The target is a bacterial DUF2750 domain-containing protein: MADPAWEIEDAEVRETLALPPEARYASFVQLTADWEETWGLKDDNGWIVRGSNSHEAAFPLWPHPTFARLCARGPWEGAVPERISLDELLDDLLPLLDEDAIVVEVFPAPEGPGTVITAAELRRQLQRELDLGE

The starting binder is a nanobody: EVQLVESGGGLVQAGGSLRLSCAASGRTSFIYDMGWFRQAPGKERTFVARIIWNSGSTYYADSVKGRFTISRDNAKNTVYLQMNSLKPEDTAIYYCAANLLVNNPDEFKYWGQGTQVTVSS

In silico complex, binder last:
């Protein structure tokens, strides 16, 4: 059983999914800093990474499991949302992605792709957000 | 970075048993799989056993199936290789290996220093 997430209303889900990718990106940074968690997808073998058999791989992240679950379709059918704490994201995942030149796809949606960003730049932007929210 | 440290090797008579351990430390939260490989004198390193961290699914080389068992302790970030019914041809340096994040069955990225297993007749 995955850890429970912060509560989100159905109306907020619909409104957020209707945002353009750059607004979903901004929402991701704010929510991840505020709630100190982010979400990926996992299947029986491990974490879902788009294009993992190529040199242009991207790790998808969402601010809430509801959004990740909506993307568990097609090649990702059967994957389930899995929580990554902010500490794990900043100290473990983003540095590993950077070392392997794997980019992050922030907040993809069923209707369209997310924002692609390097792991190092996402880390900097999350740290900046945390500094502003002192 | 992940550091892997093997233990449990030694000298044993044919028909005996040994249990190898491999403790992982560092950035272990994203382990995809861990496994054991071995290198006999004068030969190439070969696959022995592998475990997928998330599912617990195990895979074995034909030469060890039924005699060796790979298992894991998630709380200790440790993988084990129980080796029973040991034969002189099992003599080798045994290496622990791991991949993080993605499946890369052709090449494990992280390796331990190895532990010697010697099986006497």
């Amino acid at each position: 059983m995955a850890d429970p997430a912060w509560e989100i209303e159905d109306a907020e889900v619909r409104e957020t999914l209707a945002l353009p990718p750059e607004a979903r990106y901004a929402s991701f940074v704010q929510l991840t800093a505020d709630w100190e968690e982010t979400w990926g997808l996992k299947d029986d073998n491990g974490w879902i990474v788009r294009g993992s058999n190529s040199h242009e791989a991207a790790f998808p992240l969402w601010p809430h499991p509801t959004f990740a679950r909506l993307c568990a379709r097609g090649p990702w059918e059967g994957a389930v949302p899995e929580r990554i704490s902010l500490d794990e994201l900043l100290d473990d995942l983003l540095p590993l992605l950077d070392e392997d030149a794997i980019v992050v796809e922030v907040f993809p949606a069923p209707e369209g792709p997310g924002t692609v960003i390097t792991a190092a730049e996402l880390r900097r932007q999350l740290q900046r957000e945390l500094d502003l929210g002192e | 970075e992940v550091q892997l440290v093997e233990s449990g090797g030694g000298l044993v008579q044919a028909g005996g048993s040994l249990r190898l351990s491999c403790a992982a430390s560092g950035r272990t939260s994203f382990i995809y799989d861990m496994g054991w490989f071995r290198q006999a004198p004068g030969k190439e390193r070969t696959f022995v056993a592998r475990i997928i961290w998330n599912s617990g699914s195990t895979y074995y080389a034909d030469s060890v199936k039924g005699r060796f068992t790979i298992s894991r302790d998630n709380a200790k970030n440790t993988v084990y290789l129980q080796m029973n019914s040991l034969k002189p041809e099992d003599t080798a340096i045994y290496y622990c290996a791991a991949n993080l994040l993605v499946n890369n069955p052709d090449e494990f990225k992280y390796w331990g220093q190895g532990t010697q297993v010697t099986v006497s007749s």

Residues are numbered sequentially along each chain, not by an antibody scheme. Every structure and every effect on binding described here comes from computation rather than experiment.

On the target, a helical stretch presents Leu93, Leu96 and Leu97 among the acidic Glu88, Asp92, Glu99 and Asp100, and a nearby loop runs from Asp43 to Trp47. The binder's CDR1 reaches both regions, CDR2 meets the loop, and CDR3 lies against the helical stretch and target Val49, Ser52 and Phe59. Each mutant is built from, and compared with, the best binder so far, called the incumbent.

Phe30→Leu/Tyr32→Phe changes two aromatic residues in CDR1. Phe30 sits among target Trp47, Asp92, Leu93 and Leu96, while Tyr32 rests against target Asn45. Computed binding goes down sharply, and the mutant cannot be placed reliably on the target. Leucine may fill the space of the Phe30 ring poorly, but that effect cannot be separated from the loss of the tyrosine hydroxyl.

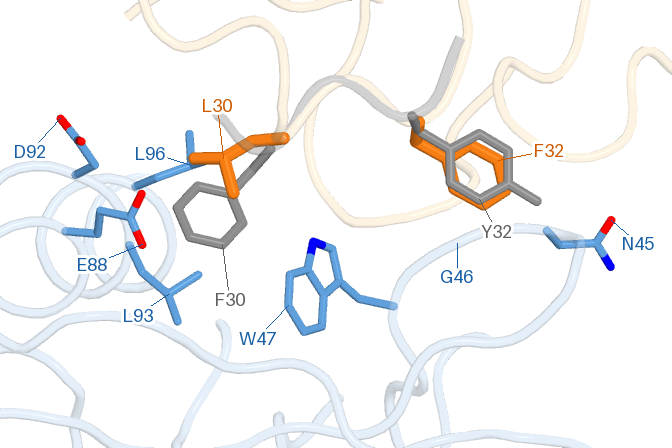
Phe30→Leu/Tyr32→Phe, with old side chains in gray, new ones in orange, and target residues including Asn45, Trp47 and Leu96 in blue. Dashes in these pictures mark polar contacts in a single prediction; the text goes by what most predictions agree on, which may be fewer bonds.

Leu100→Thr shortens a CDR3 side chain that lies against target Leu96. Predicted affinity is higher, and this mutant becomes the incumbent. Threonine still touches Leu96, so the contacts do not explain the gain. A polar group may be more comfortable this close to the target's acidic residues.

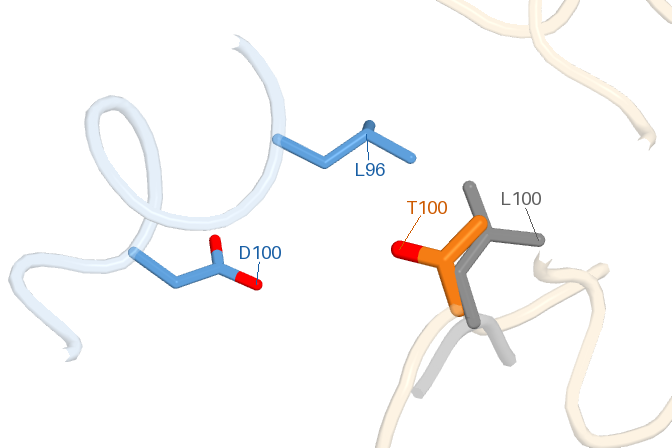
Leu100→Thr beside target Leu96 and Asp100.

Arg27→Asp/Tyr32→Gln alters CDR1. Arg27 forms a salt bridge with target Glu99, hydrogen-bonds to the Asp91 backbone and lies along Asp92, Pro95 and Leu96; Tyr32 touches target Asn45. The modelled interaction gets much weaker. Asp27 sits near the like charge of target Asp92, Gln32 meets target Gly46 and Trp47, and CDR2 loses contacts with target Asp44. Reversing a charge beside an acidic helix is a likely cause, although the glutamine may contribute.

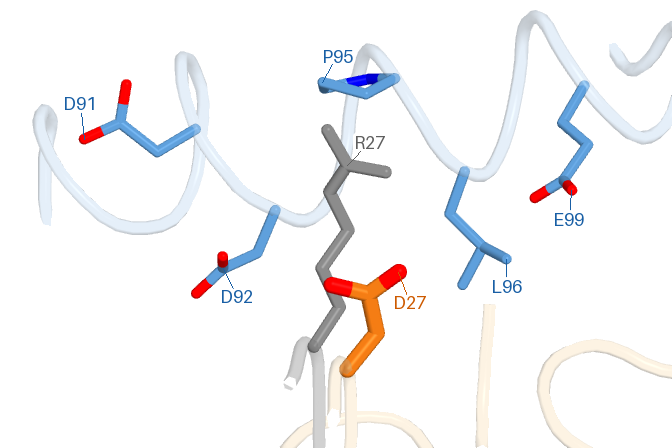
Arg27→Asp with target Asp91, Asp92, Pro95, Leu96 and Glu99.

Leu101→Ala trims a CDR3 residue that presses against target Leu96 and Leu97. The mutant is predicted to bind far more weakly, and no dependable bound arrangement emerges. A methyl group is probably too short to reach this hydrophobic patch and shield it from water.

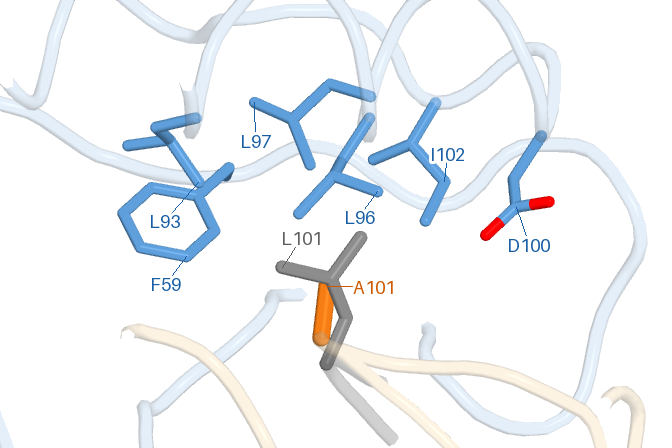
Leu101→Ala with target residues including Phe59, Leu93, Leu96 and Leu97.

Thr100→Ile/Tyr110→Leu places two aliphatic side chains in CDR3, where Thr100 touches target Leu96 and Tyr110 hydrogen-bonds to target Glu99. The pair is expected to hurt binding. Ile100 stays against Leu96, but binder Leu101 loses that contact, and Leu110 finds no steady partner. Either the missing hydrogen bond or the return of a nonpolar residue to position 100 could be responsible.

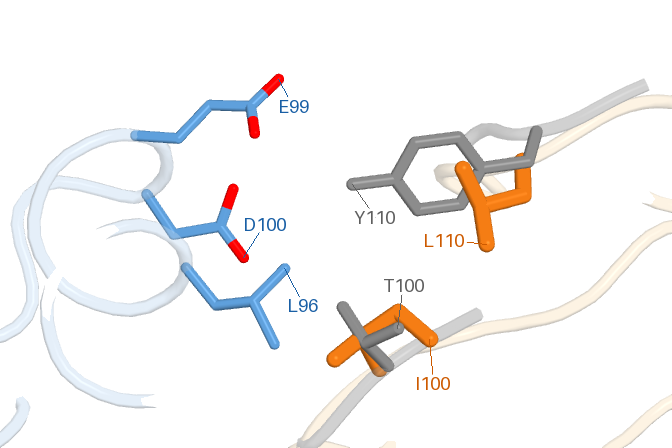
Thr100→Ile/Tyr110→Leu near target Leu96, Glu99 and Asp100.

Tyr32→Arg replaces the CDR1 ring resting on target Asn45 with a long, positive side chain. Predicted affinity is essentially unchanged, and the incumbent stays. Arginine keeps the Asn45 contact and hydrogen-bonds to the target backbone at Asn45 and Trp47. However, binder Asn54 parts from target Asp44, and binder Val102 from target Val49, so gains and losses may cancel.

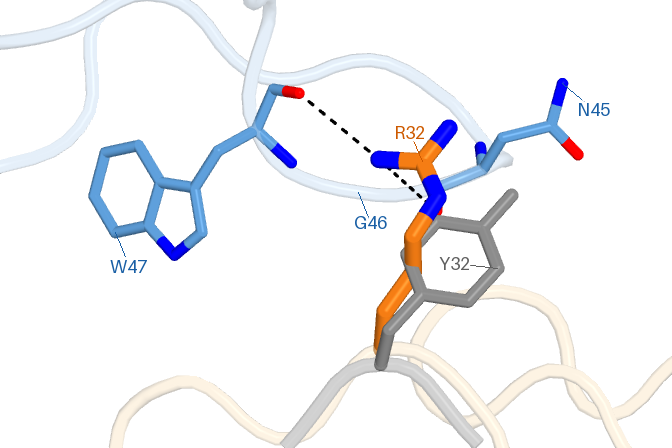
Tyr32→Arg beside target Asn45, Gly46 and Trp47.

Lys109→His changes the CDR3 residue that forms salt bridges with target Glu99 and Asp100. Computed binding goes down steeply. Histidine only grazes Asp100. Being shorter and mostly uncharged at neutral pH, it is presumably a poor partner for these carboxylates.

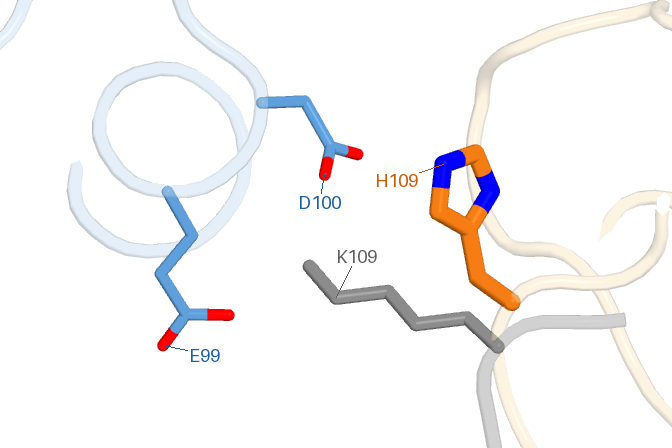
Lys109→His with target Glu99 and Asp100.

Lys109→Tyr exchanges the same salt-bridging lysine for a large, neutral ring bearing a hydroxyl. Predicted affinity is far lower, and the binder's placement becomes uncertain. Together with the histidine result, this suggests that the position needs a positive charge with reach, and that hydrogen-bonding ability alone is no substitute.

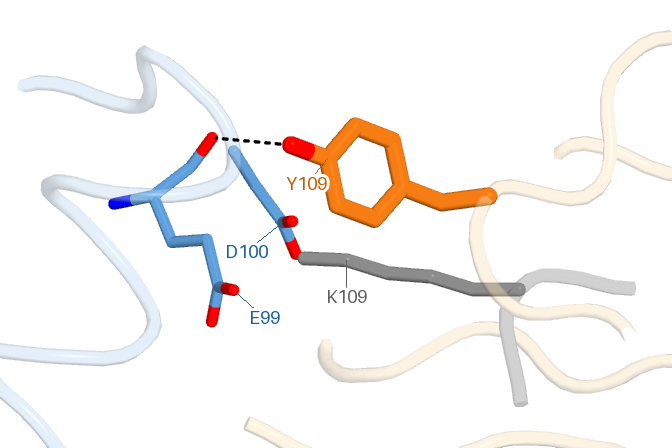
Lys109→Tyr with target Glu99 and Asp100.

Ser29→Lys/Ser55→Asn enlarges two small residues. Ser29 in CDR1 only brushes target Glu88 and Asp92, while Ser55 in CDR2 lies against target Asp44, their backbones hydrogen-bonded. The modelled interaction gets stronger, and both mutations pass into the incumbent. Lys29 forms a salt bridge with target Glu88, rests on Trp47 and hydrogen-bonds to the Arg83 backbone. Asn55 hydrogen-bonds to target Asp44 and Asn45, and its neighbour Asn54 gains contacts with target Lys42 and Gly46. The longer side chains appear to reach partners that serine cannot, though neither can be credited alone.

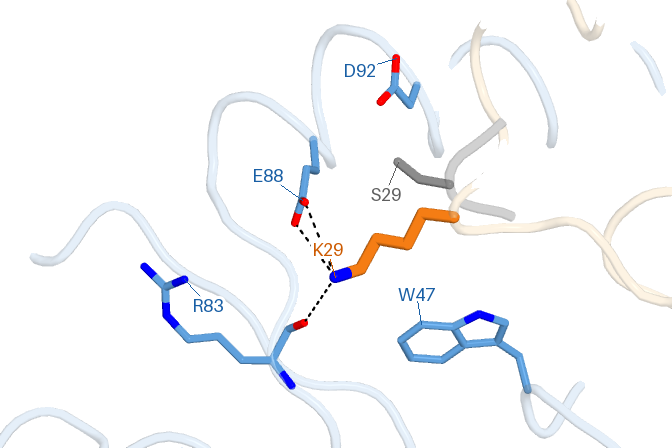
Ser29→Lys among target Trp47, Arg83, Glu88 and Asp92.

Tyr110→Arg puts a positive charge at the CDR3 position that hydrogen-bonds to target Glu99. This mutant is predicted to bind more weakly. Arg110 makes a salt bridge with Glu99, but binder Lys109 loses its own. The two cations probably compete for the same carboxylate.

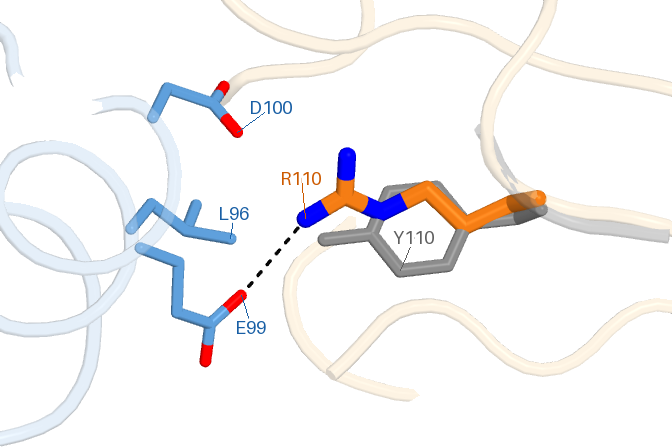
Tyr110→Arg near target Leu96, Glu99 and Asp100.

Tyr32→Leu swaps the ring lying on target Asn45 for a branched hydrocarbon. Computed binding goes down by a wide margin. Leucine scarcely reaches target Asn45 and Gly46, CDR2 loses contacts with the same loop, and binder Thr100 leaves target Leu96. A long side chain with a flat, polar end, as in tyrosine or arginine, may be needed to seat this part of the binder.

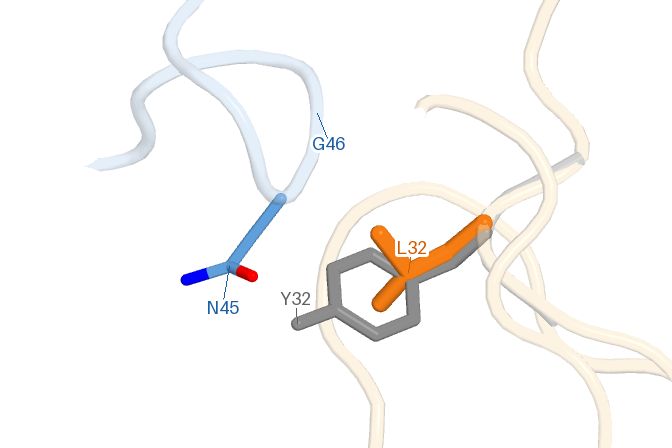
Tyr32→Leu beside target Asn45 and Gly46.

Tyr32→Lys sets a flexible, charged chain in place of that same ring next to target Asn45. Predicted affinity is lower. Lysine hydrogen-bonds to the Asn45 backbone but no longer lies against the residue, and binder Asn54 and Asn55 lose hydrogen bonds to target Asp44. Arginine's neutral result, albeit in an earlier incumbent, may therefore owe more to shape than to charge.

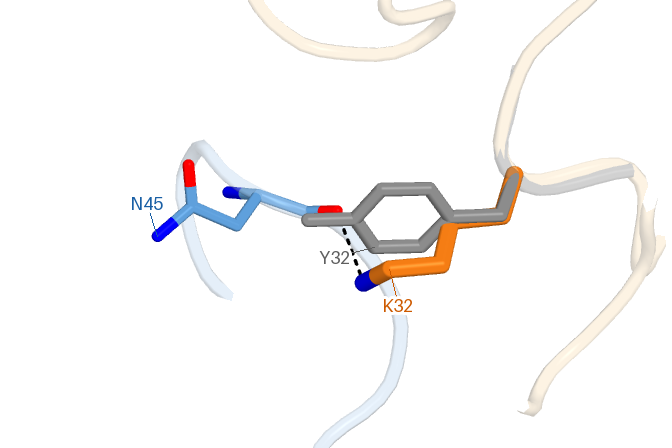
Tyr32→Lys beside target Asn45.

Tyr32→Lys/Tyr110→Arg combines two earlier mutations, replacing the tyrosines that meet target Asn45 and Glu99. The modelled interaction gets weaker, as it does with each alone. Lys32 again bonds to the Asn45 backbone, and Arg110 now pairs with both target Glu99 and Asp100. Meanwhile, binder Arg27 leaves target Leu96, and CDR2 loses hydrogen bonds to target Lys42 and Asp44. The new charge pairs apparently do not repay these losses.

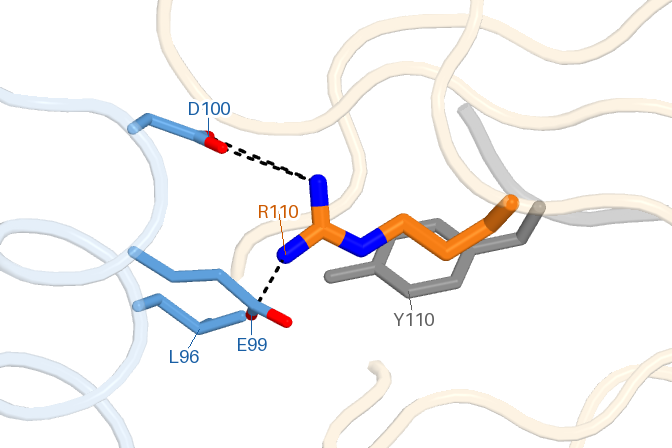
Tyr110→Arg in the double mutant, with target Leu96, Glu99 and Asp100.

Thr100→Glu brings a negative charge to the CDR3 position touching target Leu96. Computed binding goes up, making this mutant the incumbent. Glu100 keeps the Leu96 contact but lies near target Glu99, which would normally repel it. Binder Leu101 gains target Trp47 and loses Leu97, while binder Arg27 gives up target Asp91 and Pro95. These shifts offer no clear explanation, although the result fits a preference for polar residues at position 100.

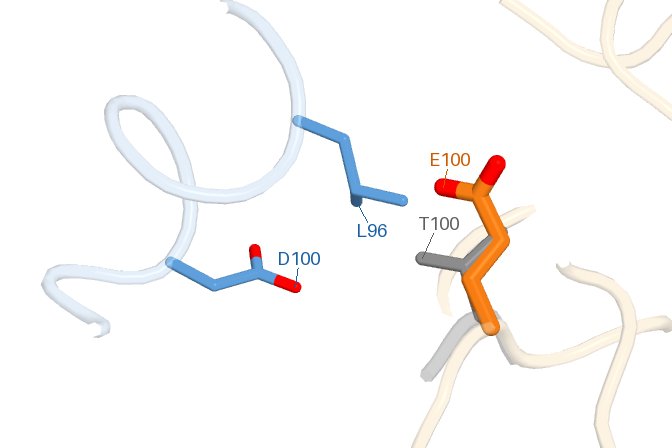
Thr100→Glu beside target Leu96 and Asp100.

Phe30→His substitutes a smaller, polar ring for the CDR1 residue now surrounded by target Trp47, Ile84, Asp92, Leu93 and Leu96. The change is expected to hurt binding badly, and it yields no trustworthy model of the complex. Histidine's nitrogens are probably costly to bury in this largely hydrophobic pocket.

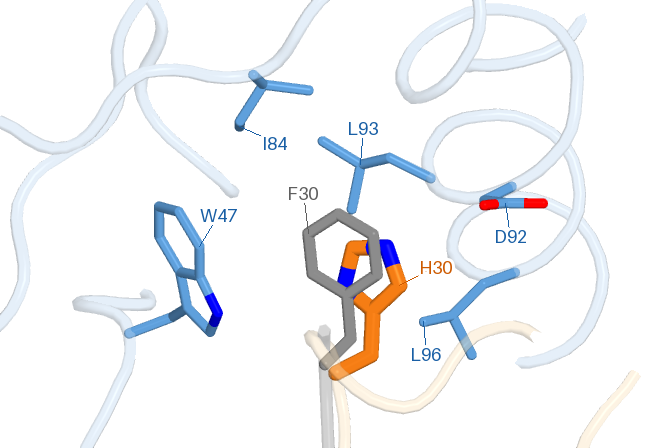
Phe30→His laid onto the incumbent's pose, with target Trp47, Ile84, Asp92, Leu93 and Leu96.

The best design carries Ser29→Lys/Ser55→Asn/Leu100→Glu. Its interface is modelled with confidence, and it is predicted to bind far more tightly than the starting nanobody.

Its sequence is: EVQLVESGGGLVQAGGSLRLSCAASGRTKFIYDMGWFRQAPGKERTFVARIIWNNGSTYYADSVKGRFTISRDNAKNTVYLQMNSLKPEDTAIYYCAANELVNNPDEFKYWGQGTQVTVSS

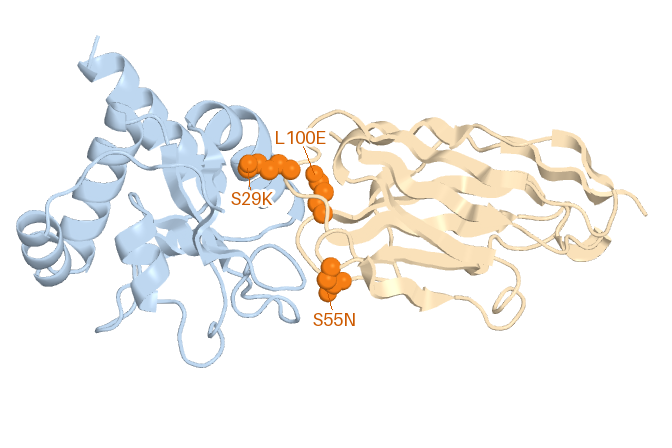
The final complex, with the target in pale blue, the binder in pale orange, and the side chains of binder Lys29, Asn55 and Glu100 as orange spheres.

Against this target, the predictions favor a hydrophobic centre bordered by well-placed positive charges. Binder Phe30 and Leu101 supply the large nonpolar side chains that cover target Trp47, Leu96 and their neighbours. Binder Lys109 pairs with target Glu99 and Asp100. Binder Arg27 and Lys29 engage target Glu99 and Glu88 respectively, though their value is inferred only from double mutants. The target's Asp43 to Trp47 loop suits hydrogen-bonding partners such as binder Asn54 and Asn55, with tyrosine, or perhaps arginine, at position 32. Binder position 100 fares best with a polar side chain that still touches target Leu96.

The predictions disfavor a smaller or more polar residue at position 30, a truncated one at 101, loss of the charge at 109, and leucine or lysine at 32. They also favor keeping Tyr110 over adding an arginine beside Lys109: even on this acidic surface, an extra positive charge seems useful only where it has a partner of its own.